# Nanobody substitutions against a HicB-like antitoxin

The site on this HicB-like antitoxin domain posed a mixed chemical problem. Exposed β-strands offered polar backbone groups among aromatic and aliphatic side chains, with an acidic turn at one end and a largely nonpolar helix face alongside. A binder had to cover the hydrophobic surfaces without leaving the polar groups between them buried and unpaired.

Target sequence: MPHYLIEIFWSDEDDGYIATVPDLPGCSAWGKTQTEAAREIEPAMTAWIDACRKSGDPIPNPSTQARQAA

Starting nanobody (VHH): QVQLVESGGGLVQPGGRLRLSCAASGFDFRRTSFQWYRQSPGTERELVAAIAIAPRVTDYGDSVKGRFTISRDNAKTTVYLEMNSLKPEDTATYYCSALEGASFYWGRGTQVTVSS

All structures and changes in binding described here were predicted by computation, and none was measured. Residues are numbered sequentially along each chain, without an antibody numbering scheme.

In the starting model, nanobody CDR2 lay across the target's strands, with I53 against target I18, S28 and A29. In CDR1, R30 reached the acidic turn and S33 bonded to the backbone of target G26, while L99 and F104 of CDR3 met the helix. Each round altered the best design so far, called the template. All substitutions were in the nanobody.

## Round 1: D59K

D59K was predicted to weaken binding. In CDR2, D59 rested against target P25. Lysine kept that contact and added a hydrogen bond to the backbone of target P22, so the contacts did not explain the loss. The charge reversal, or the cost of ordering a long side chain, may have been responsible.

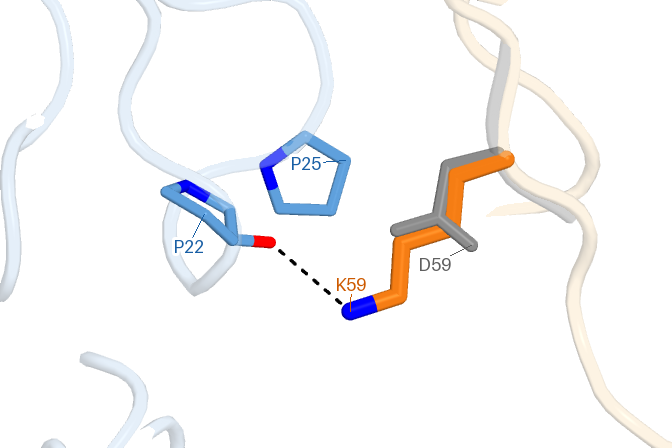
D59K near target P22 and P25, with the old side chain gray, the new one orange and target residues blue. Each close-up shows one of several predicted models, with close polar atoms joined by dashes; some don't hold up in repeat predictions, and the text doesn't count them.

## Round 2: A52S

With A52S, predicted affinity was essentially unchanged. This CDR2 alanine only grazed target T20, G26 and S28, and serine grazed the last two. The added hydroxyl found no hydrogen-bond partner on the target, and the template kept alanine.

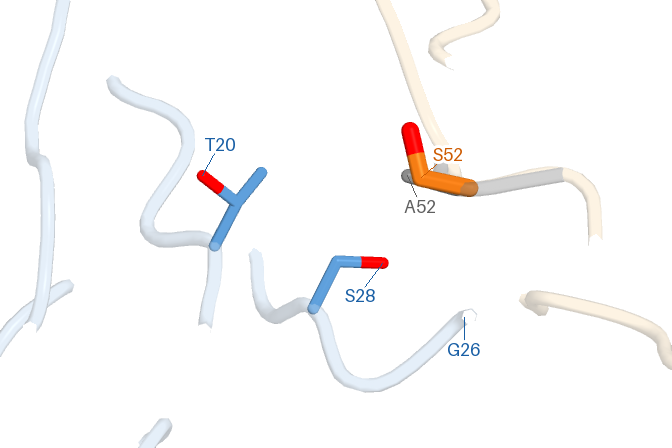
A52S with target T20, G26 and S28.

## Round 3: R30Y/A102Y

R30Y/A102Y came out far behind in the prediction, with no reliable binding geometry. R30 had formed a salt bridge with target D14 and a hydrogen bond to the E13 backbone, while A102 in CDR3 lay against target P43. Tyrosine could not supply the first position's charge and may have crowded the helix at the second, but the two effects were not separable.

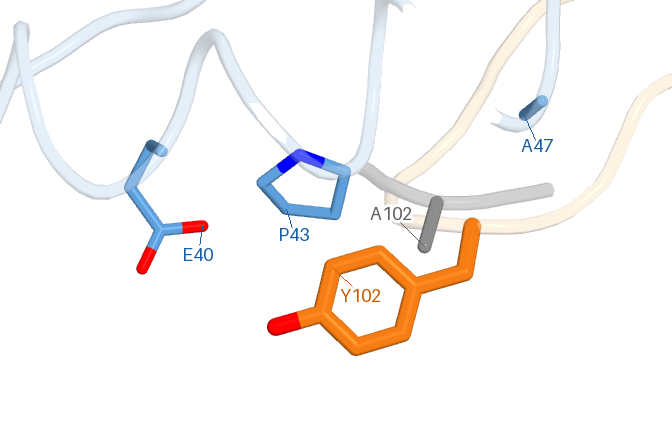
A102Y with target E40, P43 and A47.

## Round 4: P55Y/S103G

P55Y/S103G was predicted to strengthen binding and became the template. Y55 in CDR2 leaned on target E13 as proline had, and G103 in CDR3 remained at the fringe of target A47. Nanobody A102 lost its contact with target P43. These contacts offered no clear reason for the gain. A broader aromatic surface or greater loop freedom could have helped, and neither substitution could be credited alone.

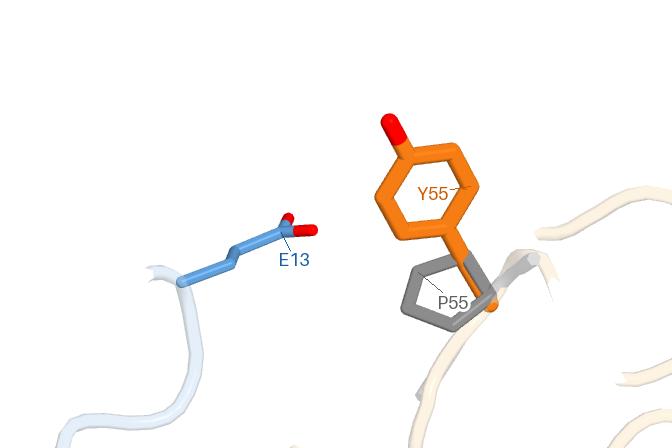
P55Y beside target E13.

## Round 5: L99R/G101H

Computed binding went down sharply with L99R/G101H, and the complex could not be modelled with confidence. L99 had occupied a nonpolar spot at target C27 and A44, and G101 had skimmed target P43, A44 and A47. A buried charge at the former position or added bulk at the latter could have kept CDR3 off the helix.

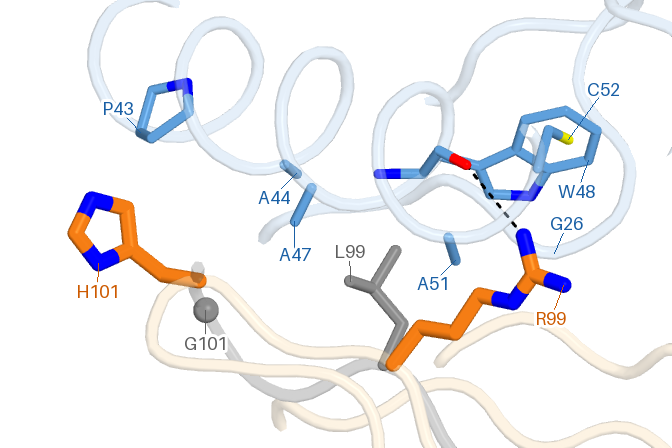
L99R/G101H with target G26, P43, A44, A47, W48 and nearby residues.

## Round 6: Q35A/I53H

Q35A/I53H gave a large predicted loss. Alanine gave up the light CDR1 contacts of Q35 with target P25, G26 and W48. Histidine still covered target I18, S28 and A29 and hydrogen-bonded to S28, but the isoleucine's backbone bond was no longer seen.

Nearby, nanobody A54 left target F9 and I18, and S33 lost its close fit against target G26. New contacts, including a salt bridge from R31 to target E40, did not compensate. A polar ring may have suited the hydrophobic patch poorly, although Q35A could also have contributed.

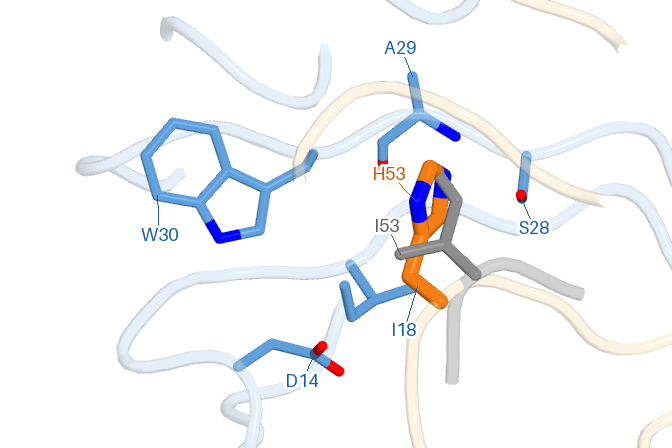
I53H with target D14, I18, S28, A29 and W30.

## Round 7: A54D

Predicted affinity increased with A54D, which was carried into the template. The CDR2 aspartate kept alanine's contact with target F9, lost the one with I18 and sat near the like charge of target D14, an unpromising exchange locally. In CDR1, however, S33 gained a hydrogen bond to target S28, and Q35 settled against target G26 and bonded to its backbone. The benefit may therefore have come indirectly, from better seating along the strand.

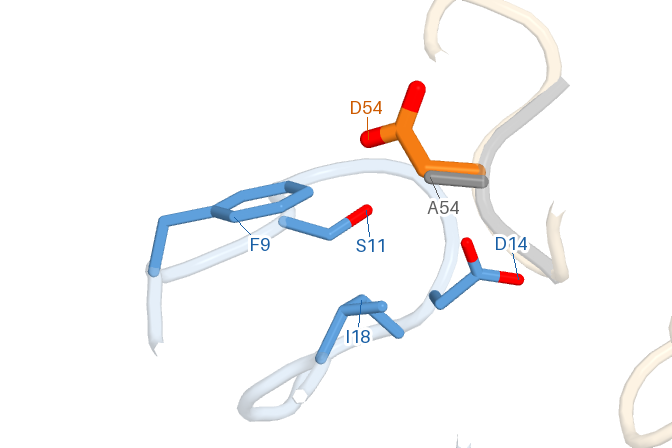
A54D with target F9, S11, D14 and I18.

## Round 8: I53G

I53G was predicted to weaken binding severely, leaving no dependable pose. In the template, I53 covered target I18, S28, A29 and W30, and its backbone bonded to S28. Glycine removed the whole side chain and probably loosened the backbone that made this bond. As a single substitution, it marked I53 as a likely anchor.

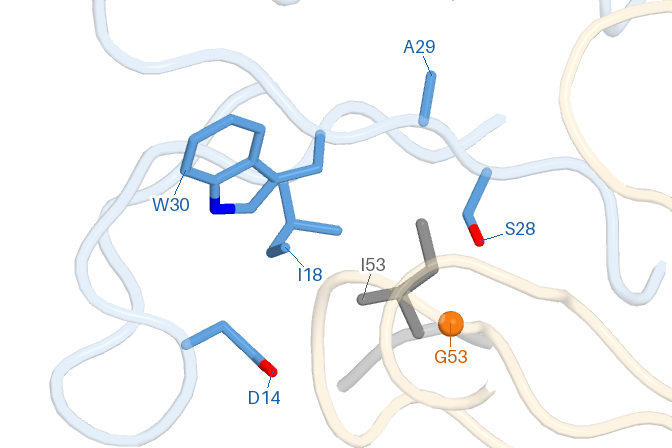
I53G laid onto the template's pose, with target D14, I18, S28, A29 and W30.

## Round 9: D54I/D59L

D54I/D59L fell far behind in the prediction and could not be placed reliably on the target. The aspartates had touched target F9 and P25, respectively, both plausible partners for aliphatic groups. Nonpolar neighbours evidently did not guarantee that branched hydrophobic replacements would fit, though the responsible position remained unknown.

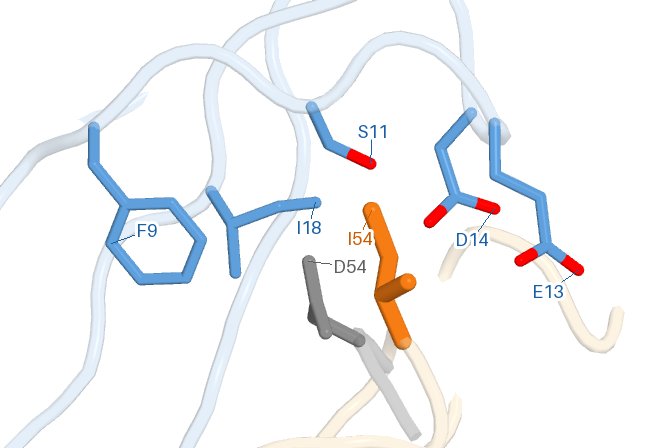
D54I laid onto the template's pose, with target F9, S11, E13, D14 and I18.

## Round 10: G103E

Computed binding went down with G103E. Like glycine, glutamate only brushed target A47, and nanobody A102 regained its contact with target P43. The contacts thus gave no explanation. An unpaired charge beside the nonpolar helix face, or the loss of glycine's flexibility, may have been the cost.

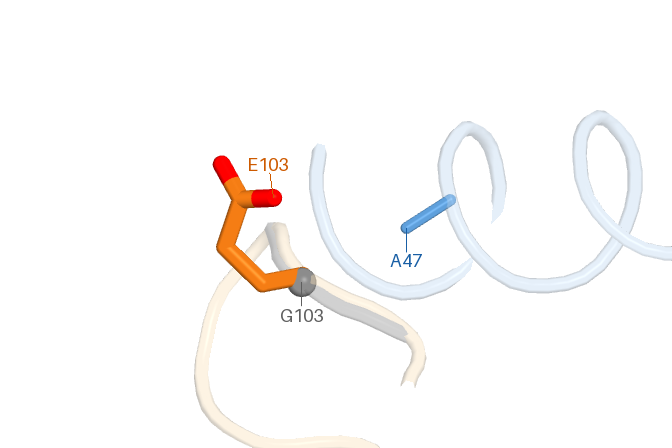
G103E beside target A47.

## Round 11: S33M/V57I

Predicted affinity decreased steeply with S33M/V57I, and no credible pose emerged. S33 had hydrogen-bonded to the target's G26 backbone and to S28, while V57 in CDR2 touched target F9. Methionine lacked the hydroxyl and needed more room, making it the likelier cause, although the milder V57I was not tested alone.

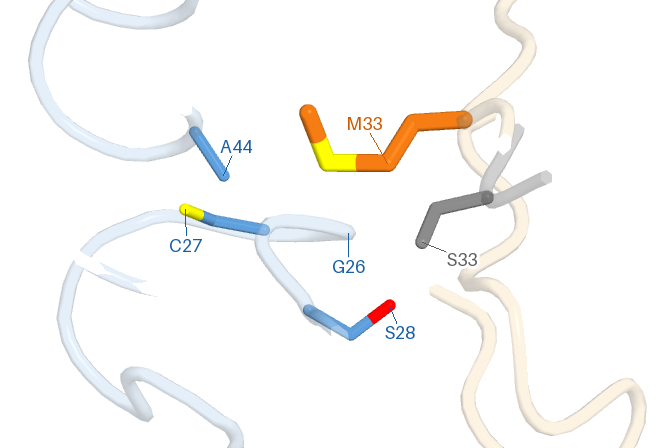
S33M with target G26, C27, S28 and A44.

## Round 12: A50P

A50P produced a large predicted loss and left the binding geometry uncertain. A50, at the base of CDR2, had rested on target P25. Proline removes a backbone NH and restricts the chain's angles, so it may have distorted the nanobody strand supporting this loop.

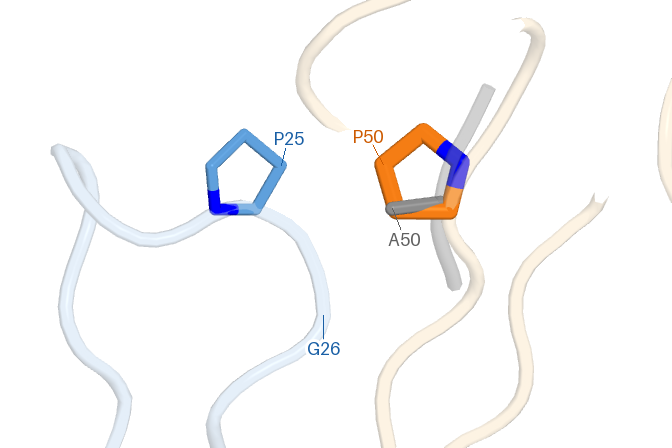
A50P with target P25 and G26.

## Round 13: S33T/Y55I/G101A

S33T/Y55I/G101A came out far behind in the prediction, without a trustworthy pose. Threonine kept a hydroxyl but added a methyl group where S33 bonded to target G26 and S28. Isoleucine replaced the ring against target E13, and alanine added bulk near target P43, A44 and A47. Any of these could have disturbed a close fit.

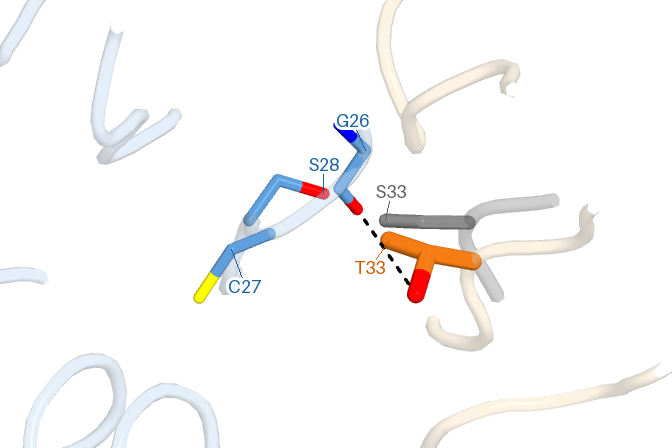
S33T with target G26, C27 and S28.

## Round 14: F34R/A52L/L99V

For F34R/A52L/L99V, computed binding dropped heavily and the pose was unresolved. F34 in CDR1 had only marginal contact with target G26, but this position usually faces a nanobody's core, where arginine could disrupt the fold. Leucine enlarged position 52 near target T20 and S28, and valine shortened the side chain reaching target C27 and A44. No single cause could be assigned.

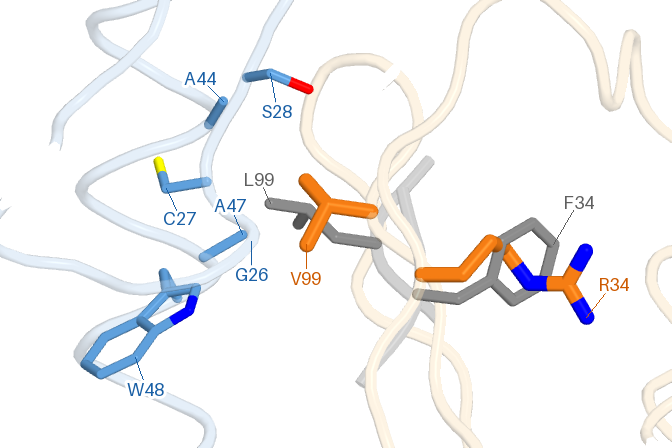
L99V and F34R with target G26, C27, S28, A44, A47 and W48.

## Round 15: R30Y/A52L/D54W

R30Y/A52L/D54W was predicted to weaken binding greatly, again with no reliable complex. It removed the arginine that paired with target D14 and introduced bulky groups near target T20, S28 and F9. Crowding under CDR2 was plausible. R30Y and A52L had each appeared in an earlier predicted loss, but never alone.

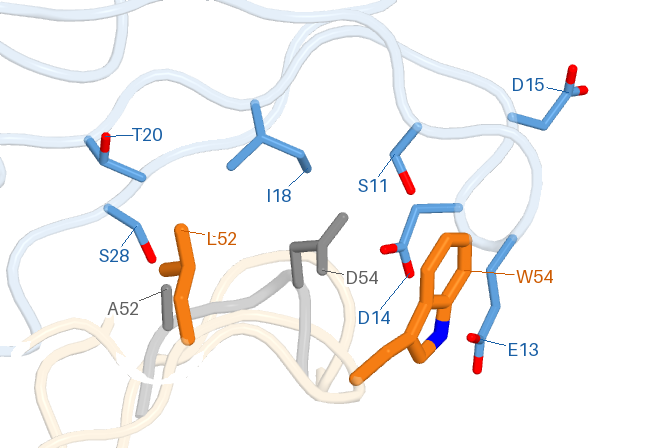
D54W and A52L laid onto the template's pose, with target S11, E13, D14, D15, I18, T20 and S28.

## Round 16: R31K/A52P

A large predicted loss followed R31K/A52P. In CDR1, lysine lay against target W30 as arginine had, and P52 remained peripheral, near target G26 and S28. Elsewhere, nanobody R30 lost its bonds to target E13 and D14, and Q35 eased away from target G26, although Y55 gained a hydrogen bond to E13. Either substitution may have shifted the loops at the expense of neighbouring contacts.

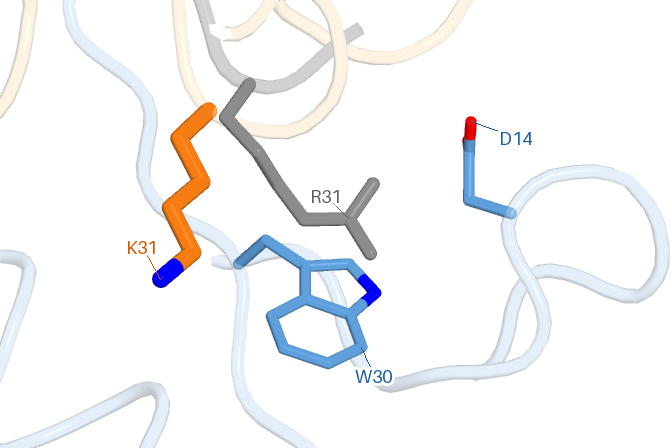
R31K with target D14 and W30.

## Round 17: L99F

Predicted affinity decreased markedly with L99F. Phenylalanine kept leucine's contacts with target C27 and A44 and extended to A47 and W48, while nanobody N74 gained a hydrogen bond to target E13. However, the bonds from S33 to target S28 and from Q35 to the target G26 backbone disappeared. The larger ring probably wedged CDR1 out of position, trading well-placed hydrogen bonds for extra hydrophobic contact.

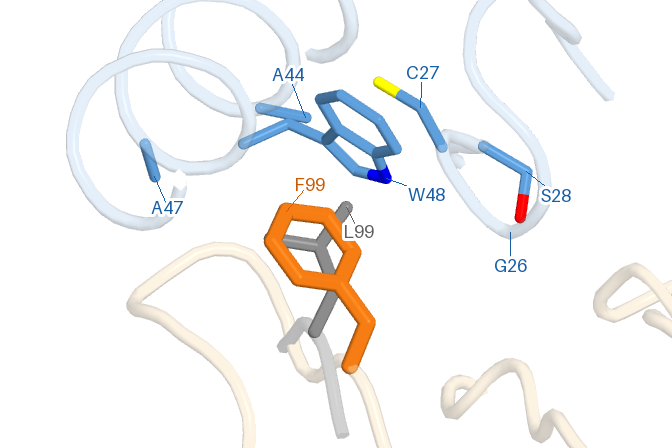
L99F with target G26, C27, S28, A44, A47 and W48.

## Round 18: D59G/G101S

D59G/G101S finished far behind in the prediction. Glycine abandoned the contact of D59 with target P25, and serine made only glancing contacts with target E40, P43, A44 and A47. Nanobody Q35 also lost its close fit against target G26. Reduced cover of the P25–G26 loop may have mattered, as may the added hydroxyl near the helix.

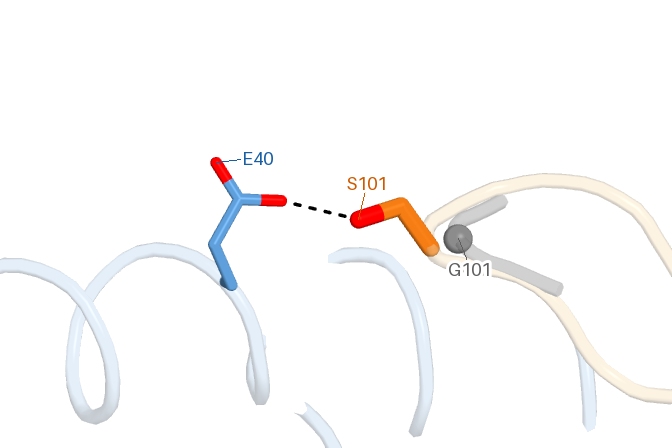
G101S near target E40.

## Round 19: S33N/D54H/T58I

S33N/D54H/T58I gave a predicted gain and became the template. N33 lay against target G26 and S28, exchanging serine's bond to the G26 backbone for one to the S28 backbone while retaining a bond to S28 itself. H54 kept the contact with target F9 without placing a negative charge near D14. Position 58 in CDR2 made no stable target contact before or after.

The gain came despite the loss of the R30 salt bridge and of close contacts from Q35 to target G26 and from I53 to target S28. The amide's fit to the strand and relief of charge repulsion were both plausible contributors, but neither was isolated.

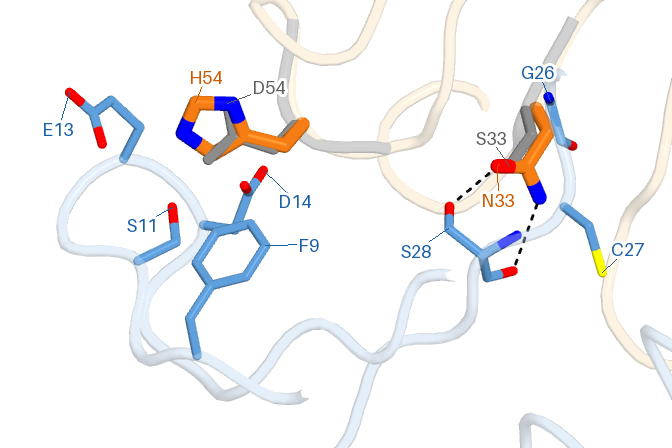
D54H and S33N with target F9, S11, E13, D14, G26, C27 and S28.

## The final design

The round 19 design was the best overall. It differed from the start by S33N/A54H/P55Y/T58I/S103G, had a confidently modelled interface and was predicted to bind far more strongly.

Final sequence: QVQLVESGGGLVQPGGRLRLSCAASGFDFRRTNFQWYRQSPGTERELVAAIAIHYRVIDYGDSVKGRFTISRDNAKTTVYLEMNSLKPEDTATYYCSALEGAGFYWGRGTQVTVSS

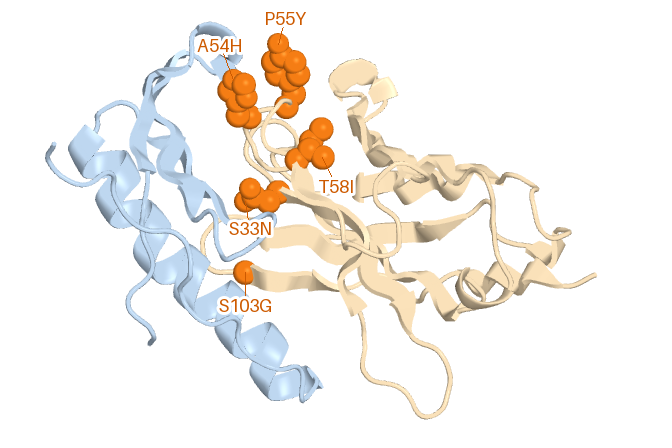
The final complex, with the target pale blue, the nanobody pale orange and side chains that differ from the start as orange spheres.

## What the target wants from a binder

The predictions favored a hydrophobic anchor at nanobody position 53, with isoleucine covering target I18 and A29 and its backbone bonding to S28. They also favored compact polar groups along target G26–S28, supplied by N33 and Q35. On the helix side, leucine at 99 suited target C27, A44 and W48 better than phenylalanine did, with F104 covering target W48 and A51.

Around this core, the best model set H54 against target F9, Y55 and R30 at target E13, and R31 against target W30, although their individual contributions were not established. L47, A50 and D59 enclosed target P25, and framework R45 bonded to target S55. Small residues persisted at nanobody positions 52, 101 and 103.

The predictions disfavored removing the side chain at 53, an aromatic ring at 99, proline at 50, lysine at 59 and glutamate at 103. Bulk at 52 or 101 was suspect, but only on evidence from combined substitutions. Overall, they favored keeping the hydrogen bonds along the target's strand over adding contacts that displaced them.